# Antibody Fv against ketosteroid isomerase-related protein: substitutions along the interface

Target, ketosteroid isomerase-related protein from Nitratireductor, whose residues carry no prefix below: MSQLETRSLVERFLTALNAADWDAATTLVAEDAAIDLPGEERVIGADKLHWYLGQTGRQYRFHVSDLEILVSESGVRAAAEFTLTRNYVDSSDLPEQIRGQSVALQGAIMFEVDDGKITRMTRYERPAE

Starting design, an antibody Fv whose heavy-chain residues are marked H: and light-chain residues L:, each chain numbered sequentially: VH: EVQLVESGGGVVQPGGSLRLSCAASGFTFSDYPMSWIRQAPGKGLEWVSGIEDDGLFAYYRDSVKGRFTISRDNSRKTLYLQMNSLRAEDTAVYYCARLPSSGISSGNEAYWGQGTTVTVSS VL: DIVMTQTPLSLPVTPGEPASISCRSNQDLSRGRPYSSLEWYLQKPGQSPRLLIYKGSNRASGVPDRFSGSGAGTDFTLRISRVEAEDVGVYYCMQQYLPPLTFGQGTKVDIK

Modelled complex:
């Protein structure tokens, strides 16, 4: 993978996420990809990611902004830094404290890529100030 | 009134194939993901497969992956399960289900059909 | 896969008395979510399952208020404040946190 190919892959993945197009996002992910989310055990599979995105989309809409993508010399690793905004739905199924609220935080994802697919995603976050 | 009616069960030999159908009525079928859940005689409930509301993404338990295919026809309000390479352990009552929290709207309801029986024996 | 473990597997009850069923998962069912992805079902003899509780603690439409769900993380409880004869059947917990979706083994509730 060239540096340009890896950058394009990460950009397409994050663009699909911002469009809430989970099918497009997961087609860029290897079937057996490792998925690490903050505070969770690693899960294996693009199907796990697709399920996760669908379930979280019932709770909030999210938007990635202030995007900066860094690619390793070899092109096999990349990082994205961003602001993640979550706009929670106004639903009685949610705790009253977050209903309709907007929460922003700083995040990053570390990527490994191979053969035109994302093979690992590890997400980190801290609260925005 | 919401109804889910399964059909297509029967007796088949090991290695055989069977196609289950589930006719849905009384709700906007295309708004909801759907599932197949089975129960072997005298055993507990076992989720088999699920499909997204638009039919473009499906999920399977490992033991059926590659042998079973879930699909849907939203214009006909029908859910399907194509079962190939059937084994004795696939013998069960198969339920069509709409699970809670499975759509965009409030998820305080679940609906199950009455089930259709699949028996795999020589 | 997420493993759901119910206790007890058999629960003889006396009408009018309370009953509790425990469900434990090997993974947190609420991480990154404002609710637990945990449901309770009752399957009466010869019938399809009926939803009792969704999202860990929310009572489904038409379910009597003697049924309640509680718990968070990995430990969940279904309580029946006063058991009635119609409550006989097999109770299942189920997780919707990650596929494959999985059920507990079931708890058979019978009148003594």
């Amino acid at each position: 993978m060239s540096q340009l190919e890896t950058r394009s892959l990460v950009e397409r993945f994050l663009t699909a996420l911002n469009a809430a197009d989970w099918d497009a996002a997961t087609t860029l992910v290897a079937e057996d990809a490792a998925i690490d989310l903050p505070g969770e055990e690693r899960v294996i599979g693009a199907d796990k990611l697709h399920w996760y995105l669908g379930q979280t989309g019932r709770q909030y809409r999210f938007h990635v902004s202030d995007l900066e993508i860094l690619v390793s010399e070899s092109g096999v690793r990349a990082a994205a830094e961003f602001t993640l905004t979550r706009n929670y739905v106004d639903s009685s199924d949610l705790p009253e404290q977050i209903r309709g609220q907007s929460v922003a935080l700083q995040g990053a994802i570390m990527f490994e890529v191979d053969d035109g697919k994302i093979t690992r995603m590890t997400r980190y976050e801290r609260p925005a100030e | 009134e919401v109804q889910l009616v399964e059909s297509g069960g029967g007796v088949v030999q090991p290695g055989g194939s069977l196609r289950l159908s589930c006719a849905a009525s009384g709700f906007t079928f295309s708004d909801y993901p759907m599932s197949w859940i089975r129960q072997a005689p005298g055993k507990g409930l076992e989720w088999v497969s699920g499909i997204e509301d638009d039919g473009l993404f499906a999920y399977y338990r490992d033991s059926v992956k590659g042998r079973f295919t879930i699909s849907r026809d939203n214009s006909r309000k029908t859910l399907y399960l194509q079962m190939n390479s059937l084994r004795a352990e696939d013998t069960a009552v198969y339920y069509c289900a709409r699970l809670p929290s499975s759509g965009i709207s409030s998820g305080n309801e679940a609906y199950w059909g009455q089930g259709t029986t699949v028996t795999v024996s020589s | 896969d997420i493993v759901m473990t119910q206790t007890p597997l058999s629960l003889p009850v006396t009408p009018g008395e309370p009953a509790s069923i425990s469900c434990r998962s090997n993974q947190d069912l609420s991480r990154g979510r404002p609710y637990s992805s945990l449901e309770w079902y009752l399957q009466k003899p010869g019938q399809s399952p009926r939803l009792l509780i969704y999202k860990g603690s929310n009572r489904a439409s038409g379910v009597p208020d003697r049924f309640s769900g509680s718990g968070a993380g990995t430990d969940f409880t279904l309580r029946i404040s006063r058991v009635e004869a119609e409550d006989v059947g097999v109770y299942y917990c189920m997780q919707q946190y990650l596929p494959p979706l999985t059920f507990g083994q079931g708890t058979k509730v019978d009148i003594k």

No laboratory measurement stands behind what follows: the structures and the binding outcomes are all computational predictions.

## CDR-H2 and CDR-L1

Trial 1 makes two substitutions in CDR-H2 of the starting design, the first template: tyrosine in place of H:Phe57 and threonine in place of H:Tyr59. Together they are predicted to weaken binding greatly, and the template stays. In the template, H:Phe57 lies against the target's Asp47 and His50. H:Tyr59 rests on Asp47 and Trp51, and its side chain hydrogen-bonds to His50 and to the backbone of Trp51. With both changes, neither residue is placed reliably. A likely reason is that threonine is too small to replace the tyrosine ring, though the pair cannot show which change does the harm.

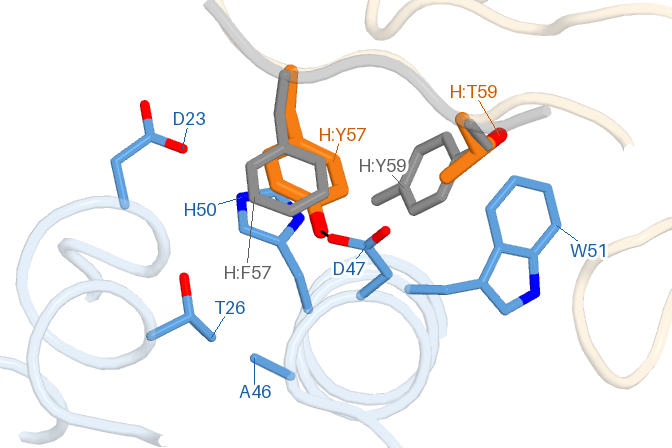
Tyrosine in place of H:Phe57 and threonine in place of H:Tyr59, near Asp47, His50 and Trp51; old side chains are gray, new ones orange and target residues blue. These views use one predicted model apiece and draw its polar contacts as dashes; a bond that most other predictions lack is treated as absent in the text.

Trial 2 puts isoleucine in place of L:Arg33, in CDR-L1. Predicted binding is greatly improved, and this design becomes the template. L:Arg33 lies along Gln55 and Gln59 of the target; L:Ile33 keeps only the contact with Gln59, and neighboring L:Pro34 loses its contact with Ile98. More contact therefore does not explain the gain. One inference is that the arginine's charge has no acidic partner here, so an uncharged side chain is easier to bury.

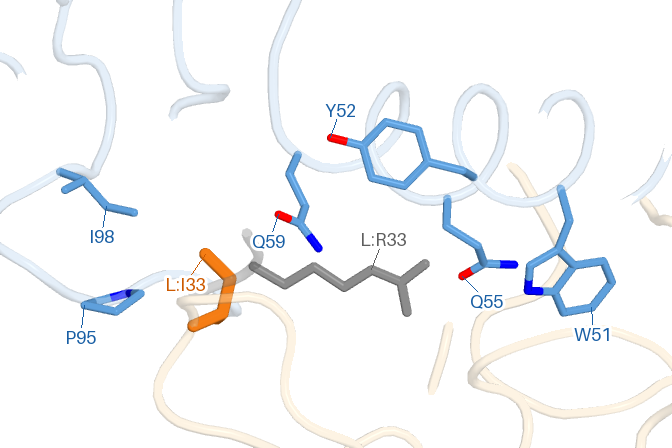
Isoleucine in place of L:Arg33, with Gln55, Gln59 and Ile98 among the target residues drawn.

Trial 3 returns to CDR-H2 with leucine in place of H:Phe57, this time alone. It is far inferior by the score, so the template is unchanged. The contacts of H:Phe57 with Asp47 and His50 are no longer modelled with any confidence. Leucine is also hydrophobic, so what is missing is probably the aromatic ring.

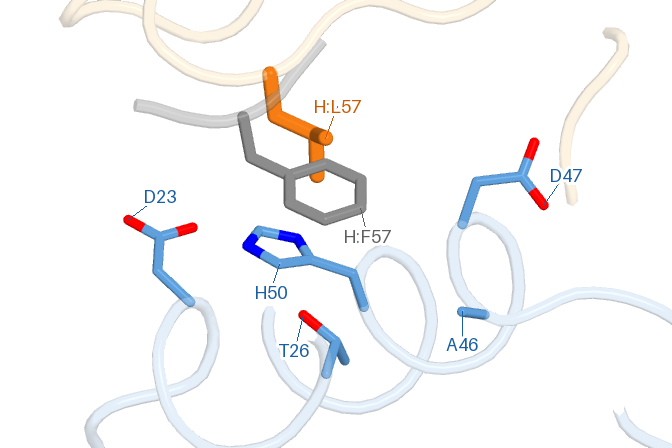
Leucine in place of H:Phe57, near Asp47 and His50.

Trial 4 combines glutamine in place of H:Asp54 in CDR-H2, aspartate in place of H:Gly103 in CDR-H3, and alanine in place of L:Arg31 in CDR-L1. The combination is expected to reduce affinity, and it is not carried forward. H:Asp54 sits near the like-charged Asp23, and H:Gln54 has no lasting contact. H:Asp103 gains a contact with Arg58, where the glycine only grazes it, and L:Ala31 rests on Glu40. Elsewhere, H:Glu52 loses His50 and L:Leu98 loses Lys48. On charge alone the two heavy-chain changes look reasonable, so the contacts do not settle which substitution is costly.

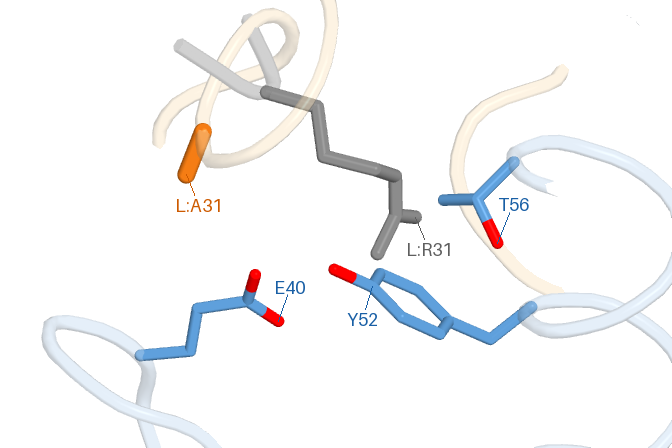
Alanine in place of L:Arg31, near Glu40, Tyr52 and Thr56.

Trial 5 also changes three positions: serine in place of H:Leu56, lysine in place of H:Gly103 and phenylalanine in place of L:Gly32. The design is superior by the score and becomes the template. L:Gly32 has no steady contact with the target, whereas L:Phe32 covers Tyr52, Gln55 and Thr56, and its backbone hydrogen-bonds to Gln59. H:Ser56 stays only loosely near Asp23, as the leucine does. H:Lys103 lies against Arg58 despite their like charges. Some contacts disappear, including the backbone hydrogen bond from L:Gln96 to Trp51. The new aromatic surface at L:32 is a plausible source of the gain, but the trial does not isolate it.

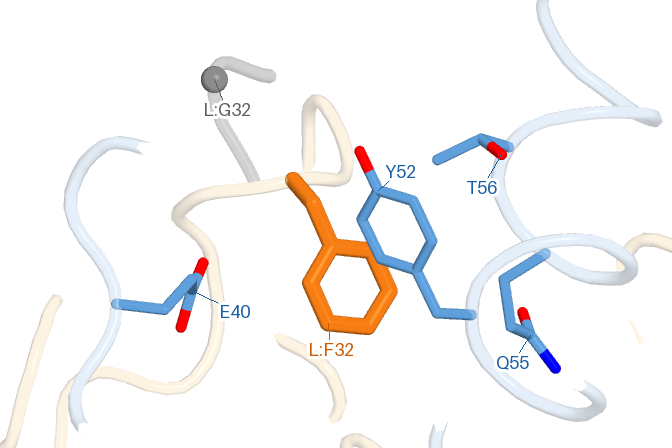
Phenylalanine in place of L:Gly32, with the old binder laid onto the new pose, near Tyr52, Gln55 and Thr56.

## CDR-H3 and CDR-L3

Trial 6 places aspartate at H:Ser101 in CDR-H3 and isoleucine at L:Pro99 in CDR-L3. Predicted binding is improved, and the design is the new template. L:Pro99 rests on Lys48 and Trp51; L:Ile99 keeps both and adds Asp47. H:Asp101 makes only slight contact with Arg58, much like the serine. L:Arg31 also gains a contact with Gly39. The larger hydrophobic side chain at L:99 may help, although the two changes are not separated.

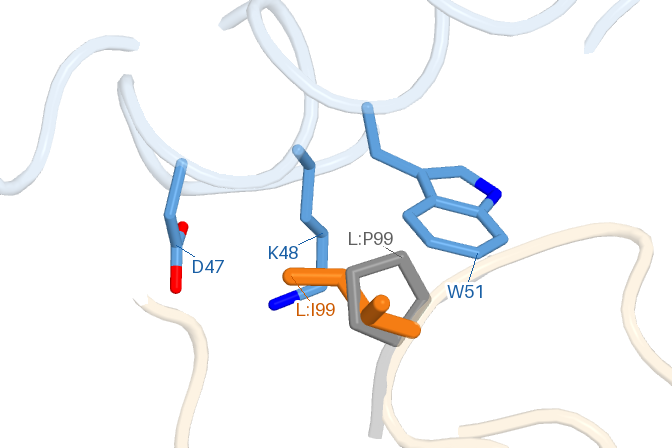
Isoleucine in place of L:Pro99, near Asp47, Lys48 and Trp51.

Trial 7 tests lysine in place of H:Asn108, also in CDR-H3. Predicted binding is essentially unchanged, and the template stays. Neither asparagine nor lysine has a steady contact with the target, which is consistent with a position that has little influence on the interface.

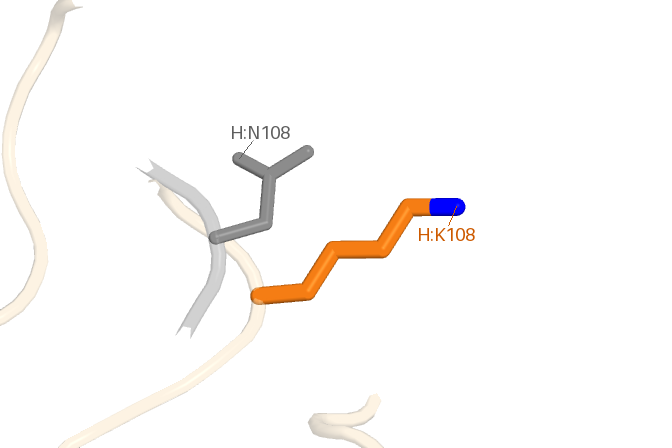
Lysine in place of H:Asn108, with no target residue close enough to be drawn.

## CDR-H2 together with the light chain

Trial 8 pairs asparagine in place of H:Tyr59 with leucine in place of L:Ile99. The pair is predicted to weaken binding severely, so the template is kept. H:Tyr59 lies against Asp47, His50 and Trp51 and hydrogen-bonds to His50; H:Asn59 merely grazes Trp51. L:Leu99 still reaches Asp47 and Trp51 but not Lys48. Several light-chain contacts appear, including a backbone hydrogen bond from L:Gln96 to Trp51, yet they do not rescue the score. Asparagine is polar but lacks a ring, which probably leaves the tyrosine's place poorly filled.

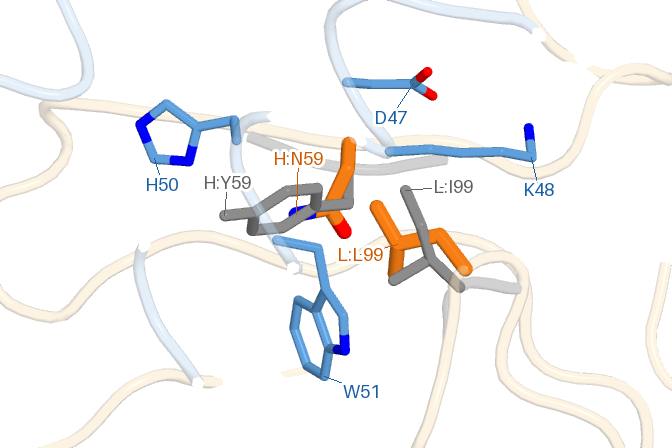
Leucine in place of L:Ile99 and asparagine in place of H:Tyr59, near Asp47, Lys48, His50 and Trp51.

Trial 9 brings arginine in place of H:Ser56 and glycine in place of L:Phe32. The result is inferior by the score, and the template remains. H:Ser56 hydrogen-bonds to Asp23, and H:Arg56 replaces this with a salt bridge to the same residue. L:Phe32 lies against Tyr52 and Thr56, while L:Gly32 keeps only faint contact there. H:Tyr59 also loses Asp47. The lost aromatic surface may outweigh the new salt bridge, but the two effects are not separated.

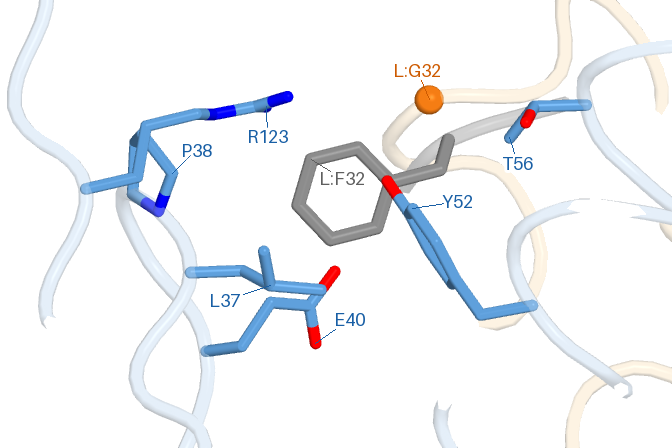
Glycine in place of L:Phe32, near Glu40, Tyr52 and Thr56.

Trial 10 combines threonine in place of H:Tyr59 with phenylalanine in place of L:Ile99. It is expected to reduce affinity sharply, and the template is not replaced. Neither new side chain is positioned with confidence, so the template's contacts with Asp47, Lys48, His50 and Trp51 cannot be counted on. Threonine's small size again offers a likely explanation, with the effect of L:Phe99 left open.

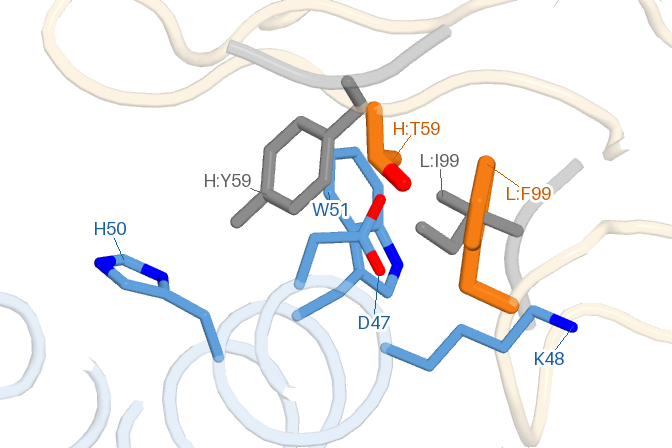
Phenylalanine in place of L:Ile99 and threonine in place of H:Tyr59, near Asp47, Lys48, His50 and Trp51.

## CDR-H1, CDR-H3 and CDR-L1

Trial 11 introduces phenylalanine in place of H:Pro33 in CDR-H1, with asparagine in place of L:Arg31 and leucine in place of L:Pro34 in CDR-L1. The trio is predicted to strengthen binding and becomes the template. H:Pro33 only brushes Arg58, while H:Phe33 lies against Trp51. L:Arg31 bonds to the backbone of Gly39; the side chain of L:Asn31 bonds to the backbones of Pro38 and Gly39 and to Glu40. L:Leu34 keeps Leu94 and Pro95 and forms a backbone hydrogen bond to Gln59. Aromatic contact with Trp51 and the small polar asparagine both suit their surroundings, but credit cannot be divided among the three.

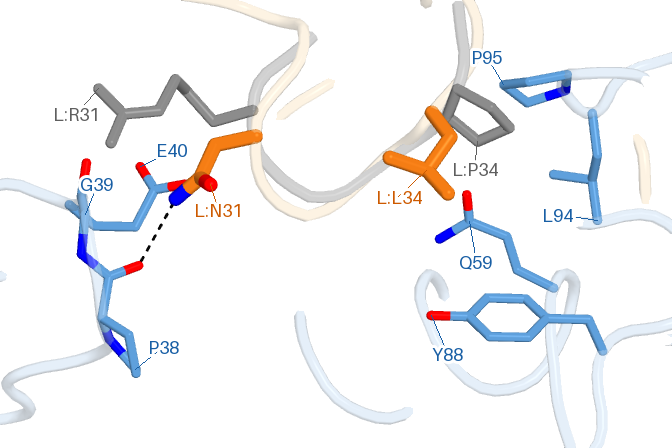
Leucine in place of L:Pro34 and asparagine in place of L:Arg31, near Pro38, Gly39, Glu40, Gln59, Leu94 and Pro95.

Trial 12 sets glutamine in place of H:Phe57 and glutamate in place of H:Asp101. Predicted binding is reduced, and the template holds. H:Gln57 keeps His50 but loses Asp47. H:Asp101 forms a salt bridge with Arg58 in the template, whereas H:Glu101 only skims that residue. L:Asn31 also loses some of its contacts. Glutamine lacks the ring of phenylalanine, and glutamate has the right charge but a longer side chain; either could contribute.

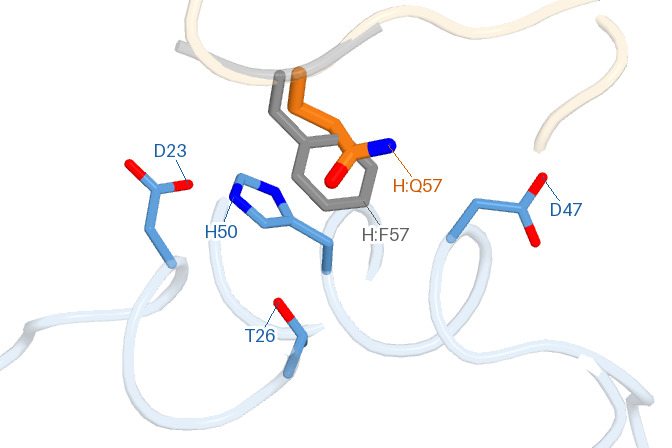
Glutamine in place of H:Phe57, near Asp47 and His50.

Trial 13 alters only the light chain: glutamate in place of L:Phe32, phenylalanine in place of L:Leu34 and isoleucine in place of L:Leu98. The design is inferior by the score and is set aside. L:Glu32 gains a hydrogen bond to Tyr52 and salt bridges with Arg86 and Arg123, but it sits near the like-charged Glu125 and gives up the contacts of L:Phe32 with Glu40 and Thr56. L:Phe34 touches Tyr88, Leu94, Pro95 and Ile98, and L:Ile98 settles on Lys48. The cost of burying a charge at L:32 may exceed what the salt bridges return, though the other changes could also matter.

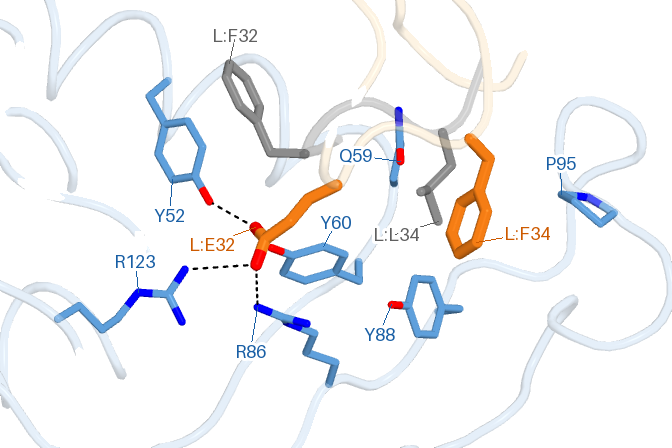
Glutamate in place of L:Phe32 and phenylalanine in place of L:Leu34, near Tyr52, Arg86, Tyr88, Pro95 and Arg123.

## CDR-H3, CDR-H1 and CDR-L3

Trial 14 installs tyrosine in place of H:Asp101, arginine in place of H:Lys103 and valine in place of L:Leu98. Together they are predicted to weaken binding heavily, and the template is retained. H:Tyr101 loses the salt bridge with Arg58, and H:Arg103 has no steady contact where the lysine lies against Arg58. L:Val98 gains Lys48, but L:Asn31 loses its bonds to the backbones of Pro38 and Gly39. Removing the negative charge opposite Arg58 is a likely contributor.

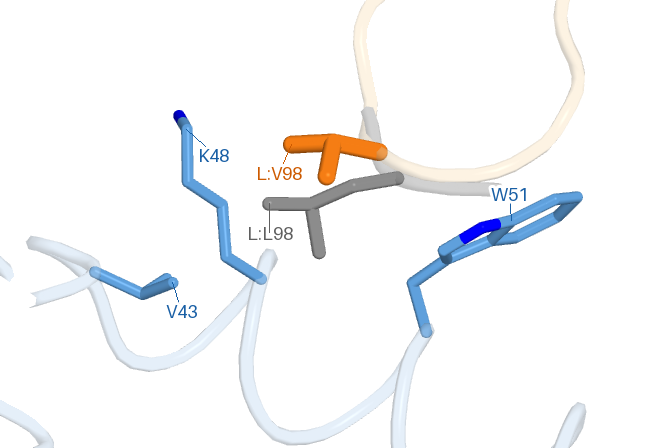
Valine in place of L:Leu98, near Val43, Lys48 and Trp51.

Trial 15 changes H:Phe33 to tyrosine, H:Ser56 to arginine and L:Ile99 to proline. By the score the result is far inferior, leaving the template as it is. H:Tyr33 still rests on Trp51, and H:Arg56 again forms a salt bridge with Asp23. L:Pro99 keeps Trp51 but loses Asp47 and Lys48. The salt bridges from framework H:Lys65 to Asp47 and from H:Asp101 to Arg58 also vanish. Proline's smaller hydrophobic surface may contribute, but the trial does not separate the three changes.

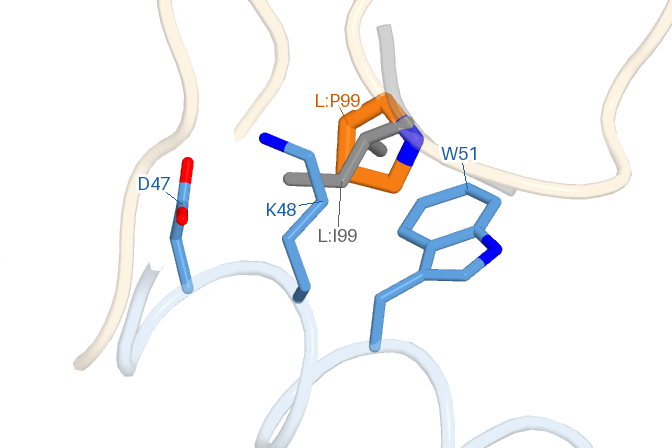
Proline in place of L:Ile99, near Asp47, Lys48 and Trp51.

Trial 16 joins threonine in place of H:Tyr59, alanine in place of L:Phe32 and leucine in place of L:Tyr97. Predicted binding is strongly reduced, and the template is not displaced. H:Thr59 only grazes Asp47, and L:Ala32 makes faint contact with Glu40 and Tyr52. L:Leu97 retains the backbone hydrogen bond to Trp51 but loses the tyrosine's contact and hydrogen bond with Glu40. All three changes remove an aromatic ring, which probably explains much of the loss without ranking the positions.

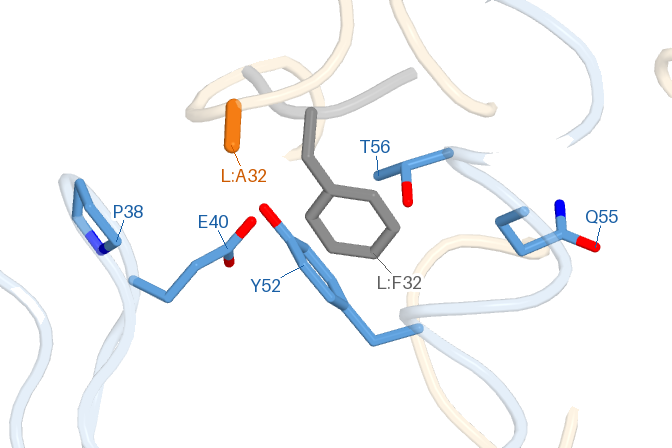
Alanine in place of L:Phe32, near Glu40, Tyr52 and Thr56.

## The best design

The design from trial 11 is the overall best, and its predicted binding is far stronger than that of the starting design: VH: EVQLVESGGGVVQPGGSLRLSCAASGFTFSDYFMSWIRQAPGKGLEWVSGIEDDGSFAYYRDSVKGRFTISRDNSRKTLYLQMNSLRAEDTAVYYCARLPDSKISSGNEAYWGQGTTVTVSS VL: DIVMTQTPLSLPVTPGEPASISCRSNQDLSNFILYSSLEWYLQKPGQSPRLLIYKGSNRASGVPDRFSGSGAGTDFTLRISRVEAEDVGVYYCMQQYLIPLTFGQGTKVDIK

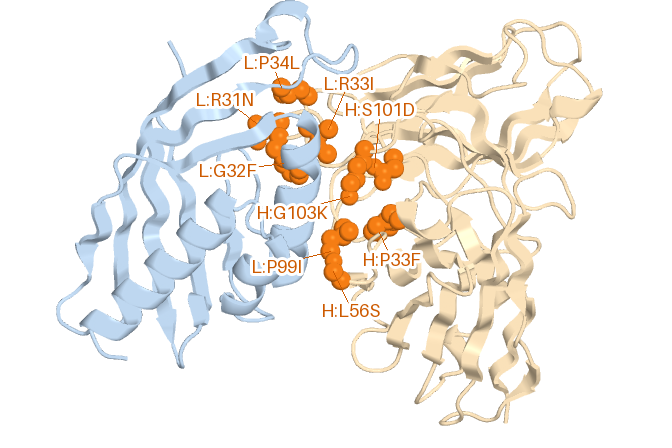
The whole complex, with the target in pale blue, the binder in pale orange and the side chains that differ from the starting design as orange spheres.

## What this target wants from a binder

The predictions favor aromatic side chains in CDR-H2 facing Asp47, His50 and Trp51. At H:57, phenylalanine is preferred: leucine alone is much worse, and tyrosine and glutamine do poorly in combinations. At H:59, tyrosine is best kept, since every trial with threonine or asparagine there falls far behind, though always with other changes.

In CDR-L1, the clearest lesson is isoleucine rather than arginine at L:33, because that substitution was tested alone. Phenylalanine at L:32 is favored for its contacts with Tyr52 and Thr56; glycine, glutamate and alanine all appear in weaker combinations. Asparagine at L:31 suits the polar edge formed by Pro38, Gly39 and Glu40, and leucine at L:34 suits Leu94 and Pro95, but both arrived together with H:Phe33.

In CDR-L3, isoleucine at L:99 fits Asp47, Lys48 and Trp51, while leucine, phenylalanine and proline there all accompany large predicted losses. Tyrosine at L:97 is worth keeping for Glu40. In CDR-H3, a short acidic side chain at H:101 can pair with Arg58, and changes at H:108 appear to matter little.

What to avoid is trading ring contacts for polar or charged ones. Arginine at H:56 and glutamate at L:32 both gain salt bridges, yet every design carrying them is predicted to bind less well than its template. Because those trials contain other substitutions, this is a caution rather than a rule.